Mutations in a minibinder against the phosphocarrier protein HPr

An arginine stood out at the binding site on the phosphocarrier protein HPr, a long, positively charged side chain in an otherwise largely uncharged patch. The binder was a helical miniprotein of 93 residues. All structures and binding effects described here were predicted by computation, and none was measured.

Target sequence: MATRNLVINDPVGIHARPAAMFAQAVTASGQTVTIAKEGGNAVPAGSILSIMGLGIKQGDTVVINVEGDNAEAVADNLANILVNAE

Starting binder sequence: SLLKEVILMIAKKYKENPALADEVMDRADEIFKKKGQARINARKALLRRVKEVDGELGNKLEDYIRRGEISLQDAYEALLEAFVMKGFVPLAQ

Structure prediction before any mutation:
């Protein structure tokens, strides 16, 4: 299991395009991945609707959890997707 | 299920016409920011735009809604979930 915490700096927060890229990468990874707003409930990260439903805004901290054989590398890639979307 | 069939149909249309996928993606951000009646109106506007870009898809979604087989919200959610269907090529940027 790998966990990443990161602060979202994008002025719009996590919007549709980065949510789609994230969900597609989760699906492509074949790993079990959840995403949460810090202090909130985790949701399946392979769903655009679930990610956007979190209502993540600029300044929020998100928590990514990955389970699987390649969890550390997958977690790094997923965190980079959100950082690069900024 | 009917909703899964609708999602698959939309995913195929996105592969055939990436501009449709871009329109849906751009509009999703606008819809996400709205609440109540404004959100409903924005979803209707998205469906009208889908119909302008792909009349076959747009008319089919309207027919399903008119017959009560899916809701407007179901159609909107299907448009979004089609982006993560297996085999769909992600937007690069």
């Amino acid at each position: 299991m790998a966990t990443r915490n990161l602060v979202i700096n994008d002025p719009v927060g996590i919007h549709a395009r980065p949510a789609a890229m994230f969900a597609q990468a989760v699906t492509a990874s074949g790993q079990t991945v959840t995403i949460a707003k810090e202090g909130g409930n985790a949701v399946p990260a392979g769903s655009i609707l679930s990610i956007m439903g979190l209502g993540i805004k600029q300044g929020d901290t998100v928590v990514i959890n990955v389970e699987g054989d390649n969890a550390e590398a997958v977690a790094d890639n997923l965190a980079n997707i959100l950082v690069n979307a900024e | 299920s009917l909703l899964k069939e609708v999602i698959l149909m939309i995913a195929k249309k996105y592969k055939e016409n990436p501009a449709l996928a871009d329109e849906v993606m751009d509009r999703a951000d606008e819809i996400f920011k709205k609440k109540g009646q404004a959100r409903i109106n924005a979803r209707k506007a998205l469906l009208r735009r889908v119909k302008e870009v792909d009349g076959e898809l747009g008319n089919k979604l309207e027919d399903y809604i008119r017959r009560g087989e899916i809701s407007l919200q179901d159609a909107y959610e299907a448009l979004l979930e089609a982006f993560v269907m297996k085999g769909f090529v992600p937007l690069a940027q």

On binder helix 2, D22 and D26 formed salt bridges with that arginine, the target's R17. Nearby, binder M25 lay against target A16, R17 and A20, and binder D29 met target H15 and A16. Binder helix 5 ran across target A23, Q24, S47 and L49. Each variant was made from the best design up to that point, called the parent sequence, and compared with it.

In our computational screen, P90->L was predicted to leave binding about unchanged. This binder loop proline had no steady contact with the target, and leucine only grazed target Q24. A hydrophobic side chain usually contributes by being buried, and this one probably had too little to rest against. The parent sequence was retained.

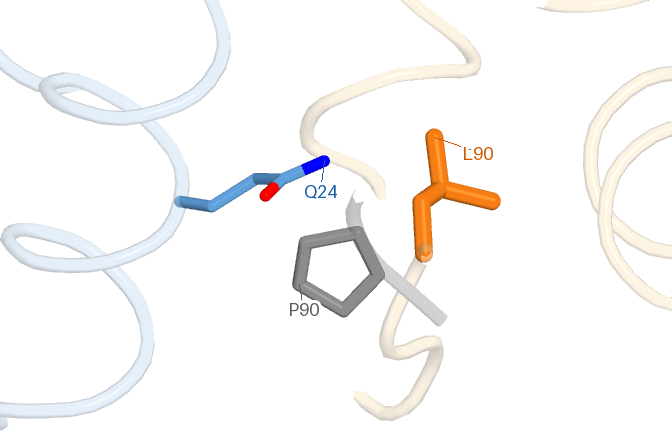
P90->L is shown near target Q24, with the old side chain gray, the new one orange and target residues blue, as in all close-ups. The close-ups each come from a single predicted structure, whose polar contacts are dashed; the text follows the consensus of the predictions, so the two can differ.

Swapping in L80->V and V84->N on helix 5 gave a variant expected to bind much like the parent sequence. Valine kept the leucine's contact with target L49 and added I48. Asparagine still touched target A23, reached I48, and hydrogen bonded to T27 and the G46 backbone. Polar groups give up bonds to water on entering an interface, which may explain why the new bonds brought no net gain. Neither mutation was kept.

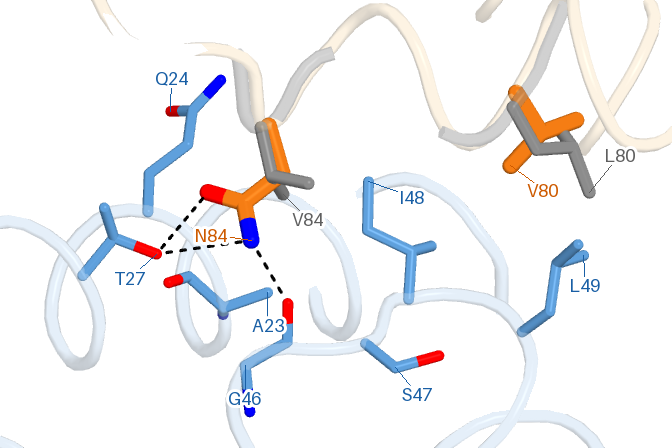
L80->V and V84->N are shown with target A23, T27, G46, I48 and L49.

For the G87->E variant, predicted affinity was far higher than for the parent sequence. The glycine, on helix 5, had made no steady contact, whereas glutamate packed against target Q24. Elsewhere, binder M25 reached target I48, F83 reached A20, and D22 gained a backbone hydrogen bond with R17. Glutamate also favors helices more than glycine does, so it may have steadied the helix while extending the interface. This variant became the parent sequence.

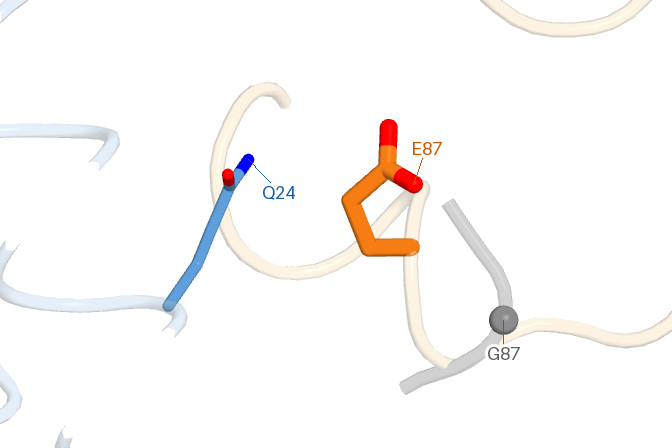
G87->E is shown beside target Q24, with the old binder laid onto the new pose.

The combination of D26->E and V84->N was predicted to weaken binding greatly and was discarded. Glutamate preserved the charge at binder position 26 but lost the salt bridge to target R17, a reminder that an ion pair also depends on geometry. Asparagine traded the valine's packing on target A23, Q24 and I48 for backbone hydrogen bonds involving T27 and G46. Since V84->N had been tolerated earlier, the broken bridge was a plausible cause, although the parent sequence and accompanying mutation both differed.

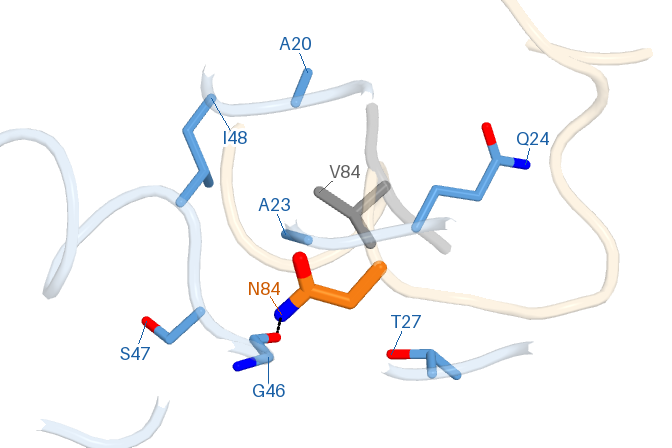
V84->N is shown among target A23, Q24, T27, G46 and I48.

With F32->N and A82->G swapped in, the binder ended up stronger in the prediction. On helix 2, asparagine kept the phenylalanine's contact with target M52 and added a hydrogen bond to its backbone. Position 82, on helix 5, had no steady contact before or after. Its neighbor E81 exchanged packing on target L49 for hydrogen bonds to the I48 and L49 backbone, and binder Y76 settled against L49. The gain could not be assigned to either mutation alone, and both were carried forward.

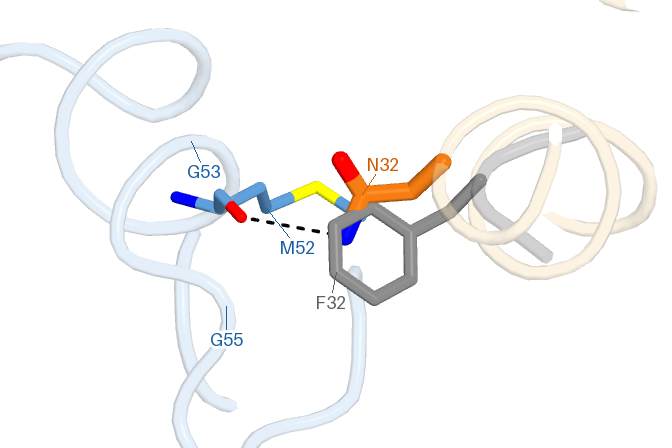
F32->N is shown with target M52, G53 and G55.

The variant carrying A19->S and F83->Y had a computed affinity similar to that of the parent sequence, which stayed in place. Binder position 19, on helix 2, made no steady contact as either residue. Tyrosine, like phenylalanine, packed on target A20 and made a backbone hydrogen bond with Q24, so its extra hydroxyl seemed to add little. Binder E81 lost its packing on target S47 and its bond to the L49 backbone.

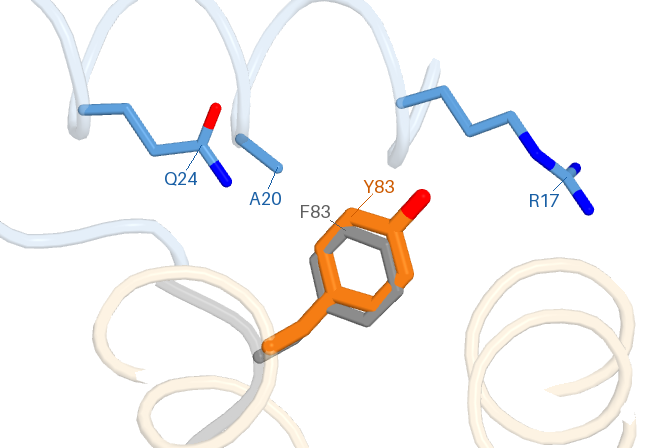
F83->Y is shown with target R17, A20 and Q24.

In the screen, M25->W with V84->Q was predicted to weaken binding sharply. Tryptophan kept the methionine's contacts with target A16 and R17 but touched A20 instead of I48. Glutamine gave up the valine's packing on target A20 and Q24 and bonded to the G46 and I48 backbone. The salt bridge from binder D26 to R17 also disappeared. Two larger side chains may have pushed the helices out of their close fit, and neither was retained.

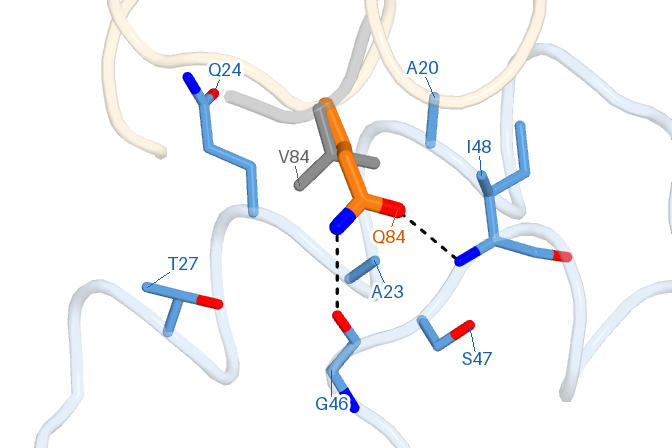
V84->Q is shown among target A20, A23, Q24, G46 and I48.

Swapping in L80->W and E81->D left a far weaker predicted binder, which was set aside. The leucine had rested on target L49, while the glutamate had hydrogen bonded to S47 and the backbone of I48 and L49. The variant could not be placed reliably on the target, so its contacts were unknown. Tryptophan may have been too bulky, or aspartate too short to reach those partners.

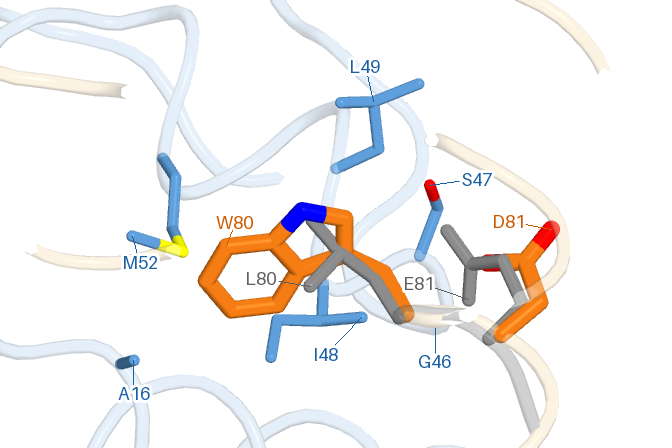
L80->W and E81->D are shown near target S47, I48 and L49, with the variant laid onto the earlier design's pose.

For D29->E together with E87->Y, modelled affinity fell far below that of the parent sequence. Glutamate kept the aspartate's contacts with target H15 and A16 and added a hydrogen bond to H15, while tyrosine still packed on Q24. These local contacts did not explain the result. Farther away, binder M25 lost target I48 and E81 lost both bonds to the target backbone, suggesting a wider disturbance of the fit. Both mutations were dropped.

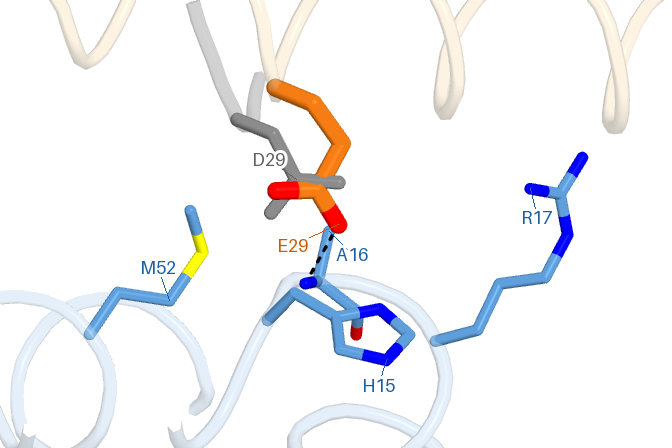
D29->E is shown with target H15, A16, R17 and M52.

The pair D26->Q and F88->Q was predicted to weaken binding and was not kept. Neutral glutamine at binder position 26 could not form the salt bridge to target R17 and found no steady contact in its place. On helix 5, F88 had covered target Q24, T27 and A28, but glutamine merely brushed Q24. Binder E81 also lost its hydrogen bond to target S47. Losing either the ion pair or the broad aromatic contact could have accounted for the decline.

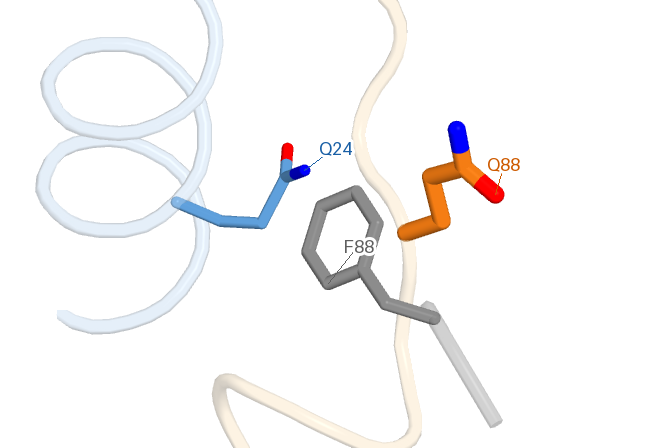
F88->Q is shown near target Q24, with the old binder laid onto the new pose.

Swapping in M25->H alone produced a binder expected to be much weaker. Methionine had fitted against target A16, R17 and I48, whereas histidine touched L49 in a different binding pose. A rigid, polar ring was probably a poor substitute for a flexible hydrophobic chain lying between those residues. The parent sequence kept its methionine.

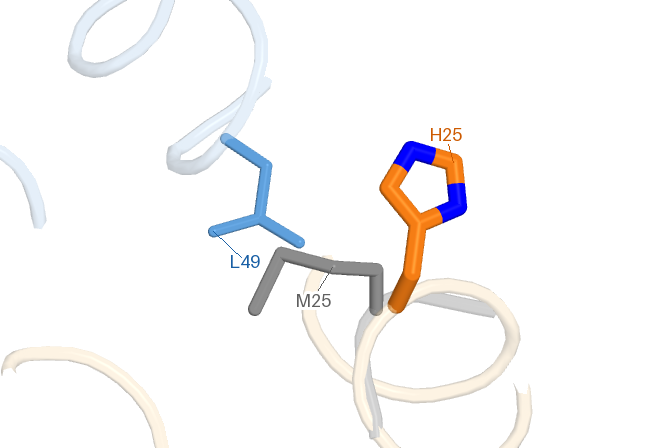
M25->H is shown beside target L49, with the old binder laid onto the new pose.

The V6->I variant showed about the same predicted affinity as the parent sequence and was not adopted. Neither side chain at this position on binder helix 1 had a steady contact with the target. One extra methyl group away from the interface evidently mattered little.

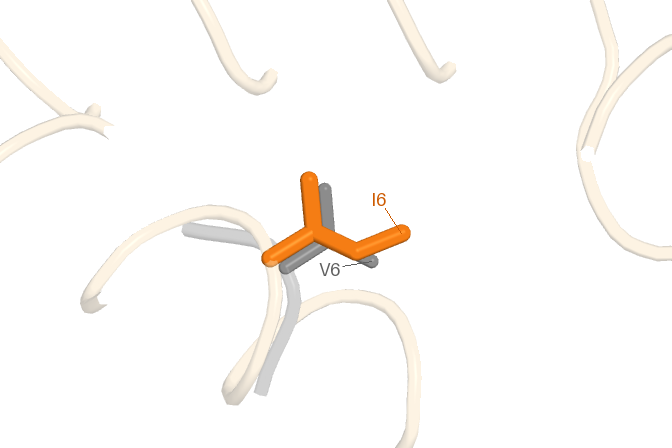
V6->I is shown with no target residue close enough to be drawn.

In the screen, E77->W with E87->L was predicted to weaken binding severely. These helix 5 glutamates had packed against target L49 and Q24, respectively, and without them no trustworthy pose emerged. Both mutations replaced a charged side chain with a hydrophobic one, which might have disturbed positions partly exposed to water, but no contacts were available to support that idea. The parent sequence was retained.

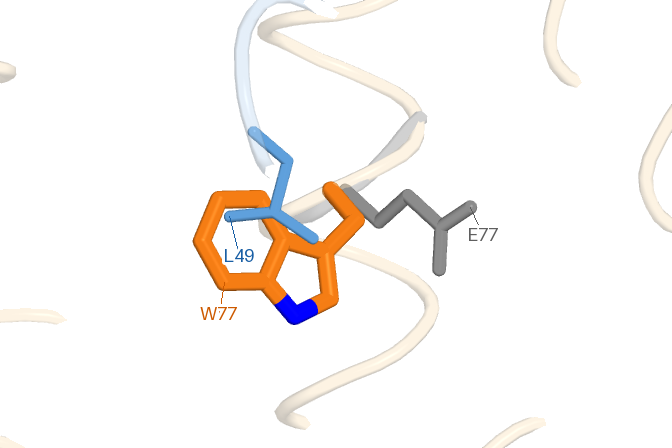
E77->W is shown near target L49, with the variant laid onto the earlier design's pose.

With I10->V and F83->Y swapped in, the binder came out stronger in the model and became the parent sequence. Position 10, on helix 1, had no steady target contact either way, and tyrosine repeated the phenylalanine's contacts with target A20 and Q24. The visible gain was that binder L80 now touched target I48. Because F83->Y had brought no benefit alongside A19->S, a subtle repacking around position 10 was possible, but the contacts did not settle the cause.

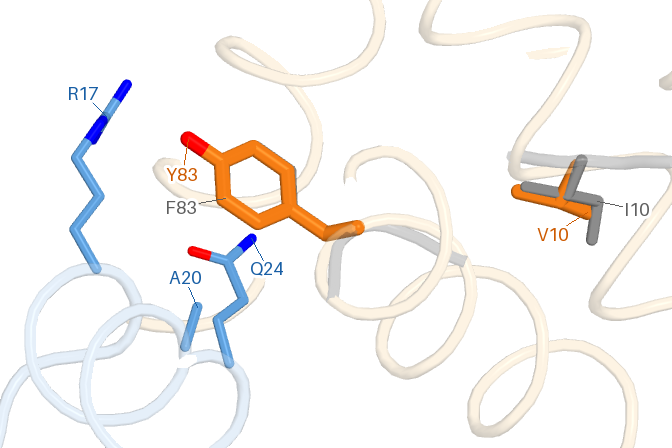
I10->V and F83->Y are shown with target R17, A20 and Q24.

Predicted affinity for the L80->F variant was lower than for the parent sequence, so leucine stayed. Phenylalanine touched the same target residues, I48 and L49, and binder Y83 also reached I48. On helix 2, however, M25 lost target I48, D29 lost its packing on A16, and D22 lost its backbone bond with R17. The larger ring seemed to fit at the neighboring helix's expense, consistent with the earlier results for valine and tryptophan here.

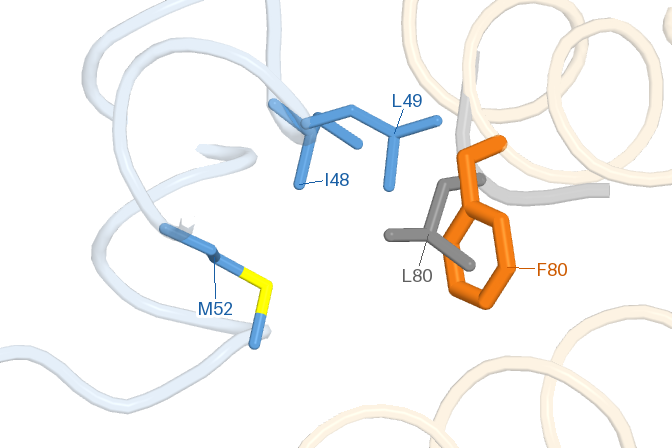
L80->F is shown with target I48, L49 and M52.

Together, M25->I and Y76->W were predicted to leave binding roughly unchanged and were not carried forward. Isoleucine held target A16 and R17 but missed I48, and tryptophan only skimmed L49, where tyrosine had packed. Binder Y83 gained a hydrogen bond to target R17, while D22 lost its backbone bond there and L80 lost I48. Position 25 thus appeared to accept another aliphatic side chain, even without the I48 contact.

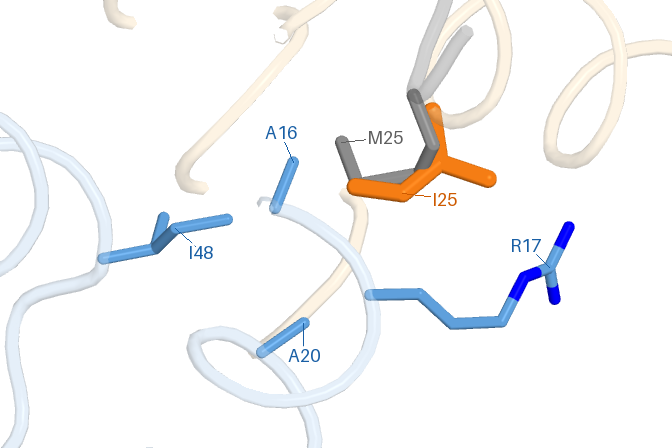
M25->I is shown with target A16, R17, A20 and I48.

Swapping in D22->E and N32->F gave a variant expected to bind like the parent sequence, which was retained. Glutamate preserved both the salt bridge and the backbone hydrogen bond with target R17, so position 22 accommodated the longer acid. Asparagine at 32 had by now only packed on target M52, and phenylalanine touched both M52 and G53. This near tie suggested that asparagine was not essential there.

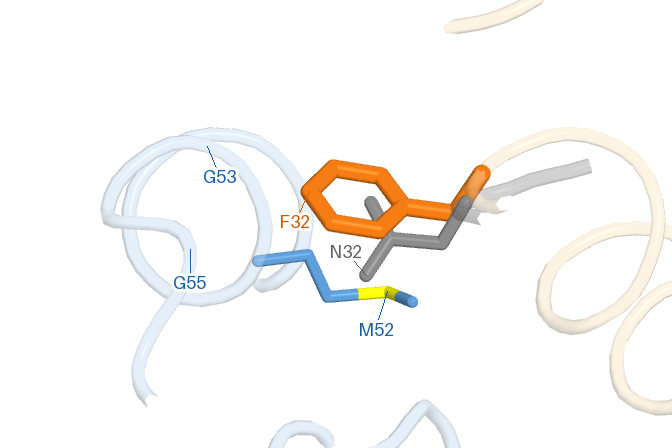
N32->F is shown with target M52, G53 and G55.

The best design overall carried I10->V, F32->N, A82->G, F83->Y and G87->E. It was predicted to bind far better than the starting binder, with a confidently modelled interface.

Final binder sequence: SLLKEVILMVAKKYKENPALADEVMDRADEINKKKGQARINARKALLRRVKEVDGELGNKLEDYIRRGEISLQDAYEALLEGYVMKEFVPLAQ

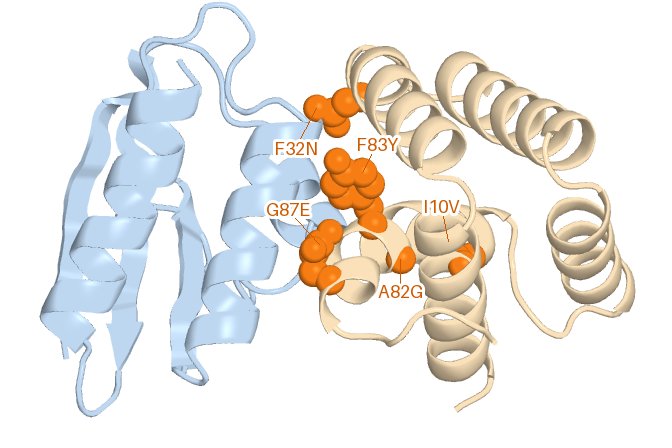
The whole final complex is shown with the target pale blue, the binder pale orange and side chains that differ from the start as orange spheres.

The predictions favored a binder that met target R17 with two acids, aspartate or glutamate at position 22 and aspartate at 26, with D29 beside target H15 and A16. They favored moderately sized aliphatic side chains against the hydrophobic surface formed by target A16, A20, A23, I48 and L49: methionine or isoleucine at binder position 25, leucine or perhaps valine at 80, and valine at 84. Binder E81 supplied hydrogen bonds to target S47 and the adjoining backbone, with Y76 and E77 resting on L49. Around target Q24, the preferred set was an aromatic ring at 83, phenylalanine at 88 and glutamate at 87, the clearest gain from a single mutation.

The clearest things to avoid, by the same predictions, were histidine at 25 and phenylalanine at 80. Evidence from paired mutations also argued, less firmly, against tryptophan at 25, 77 or 80, glutamine at 84 or 88, a hydrophobic residue at 87, and changing the length of the acids at 26, 29 and 81. Extra hydrogen bonds alone did not ensure better predicted binding, and the favored designs kept both helices seated on the target together.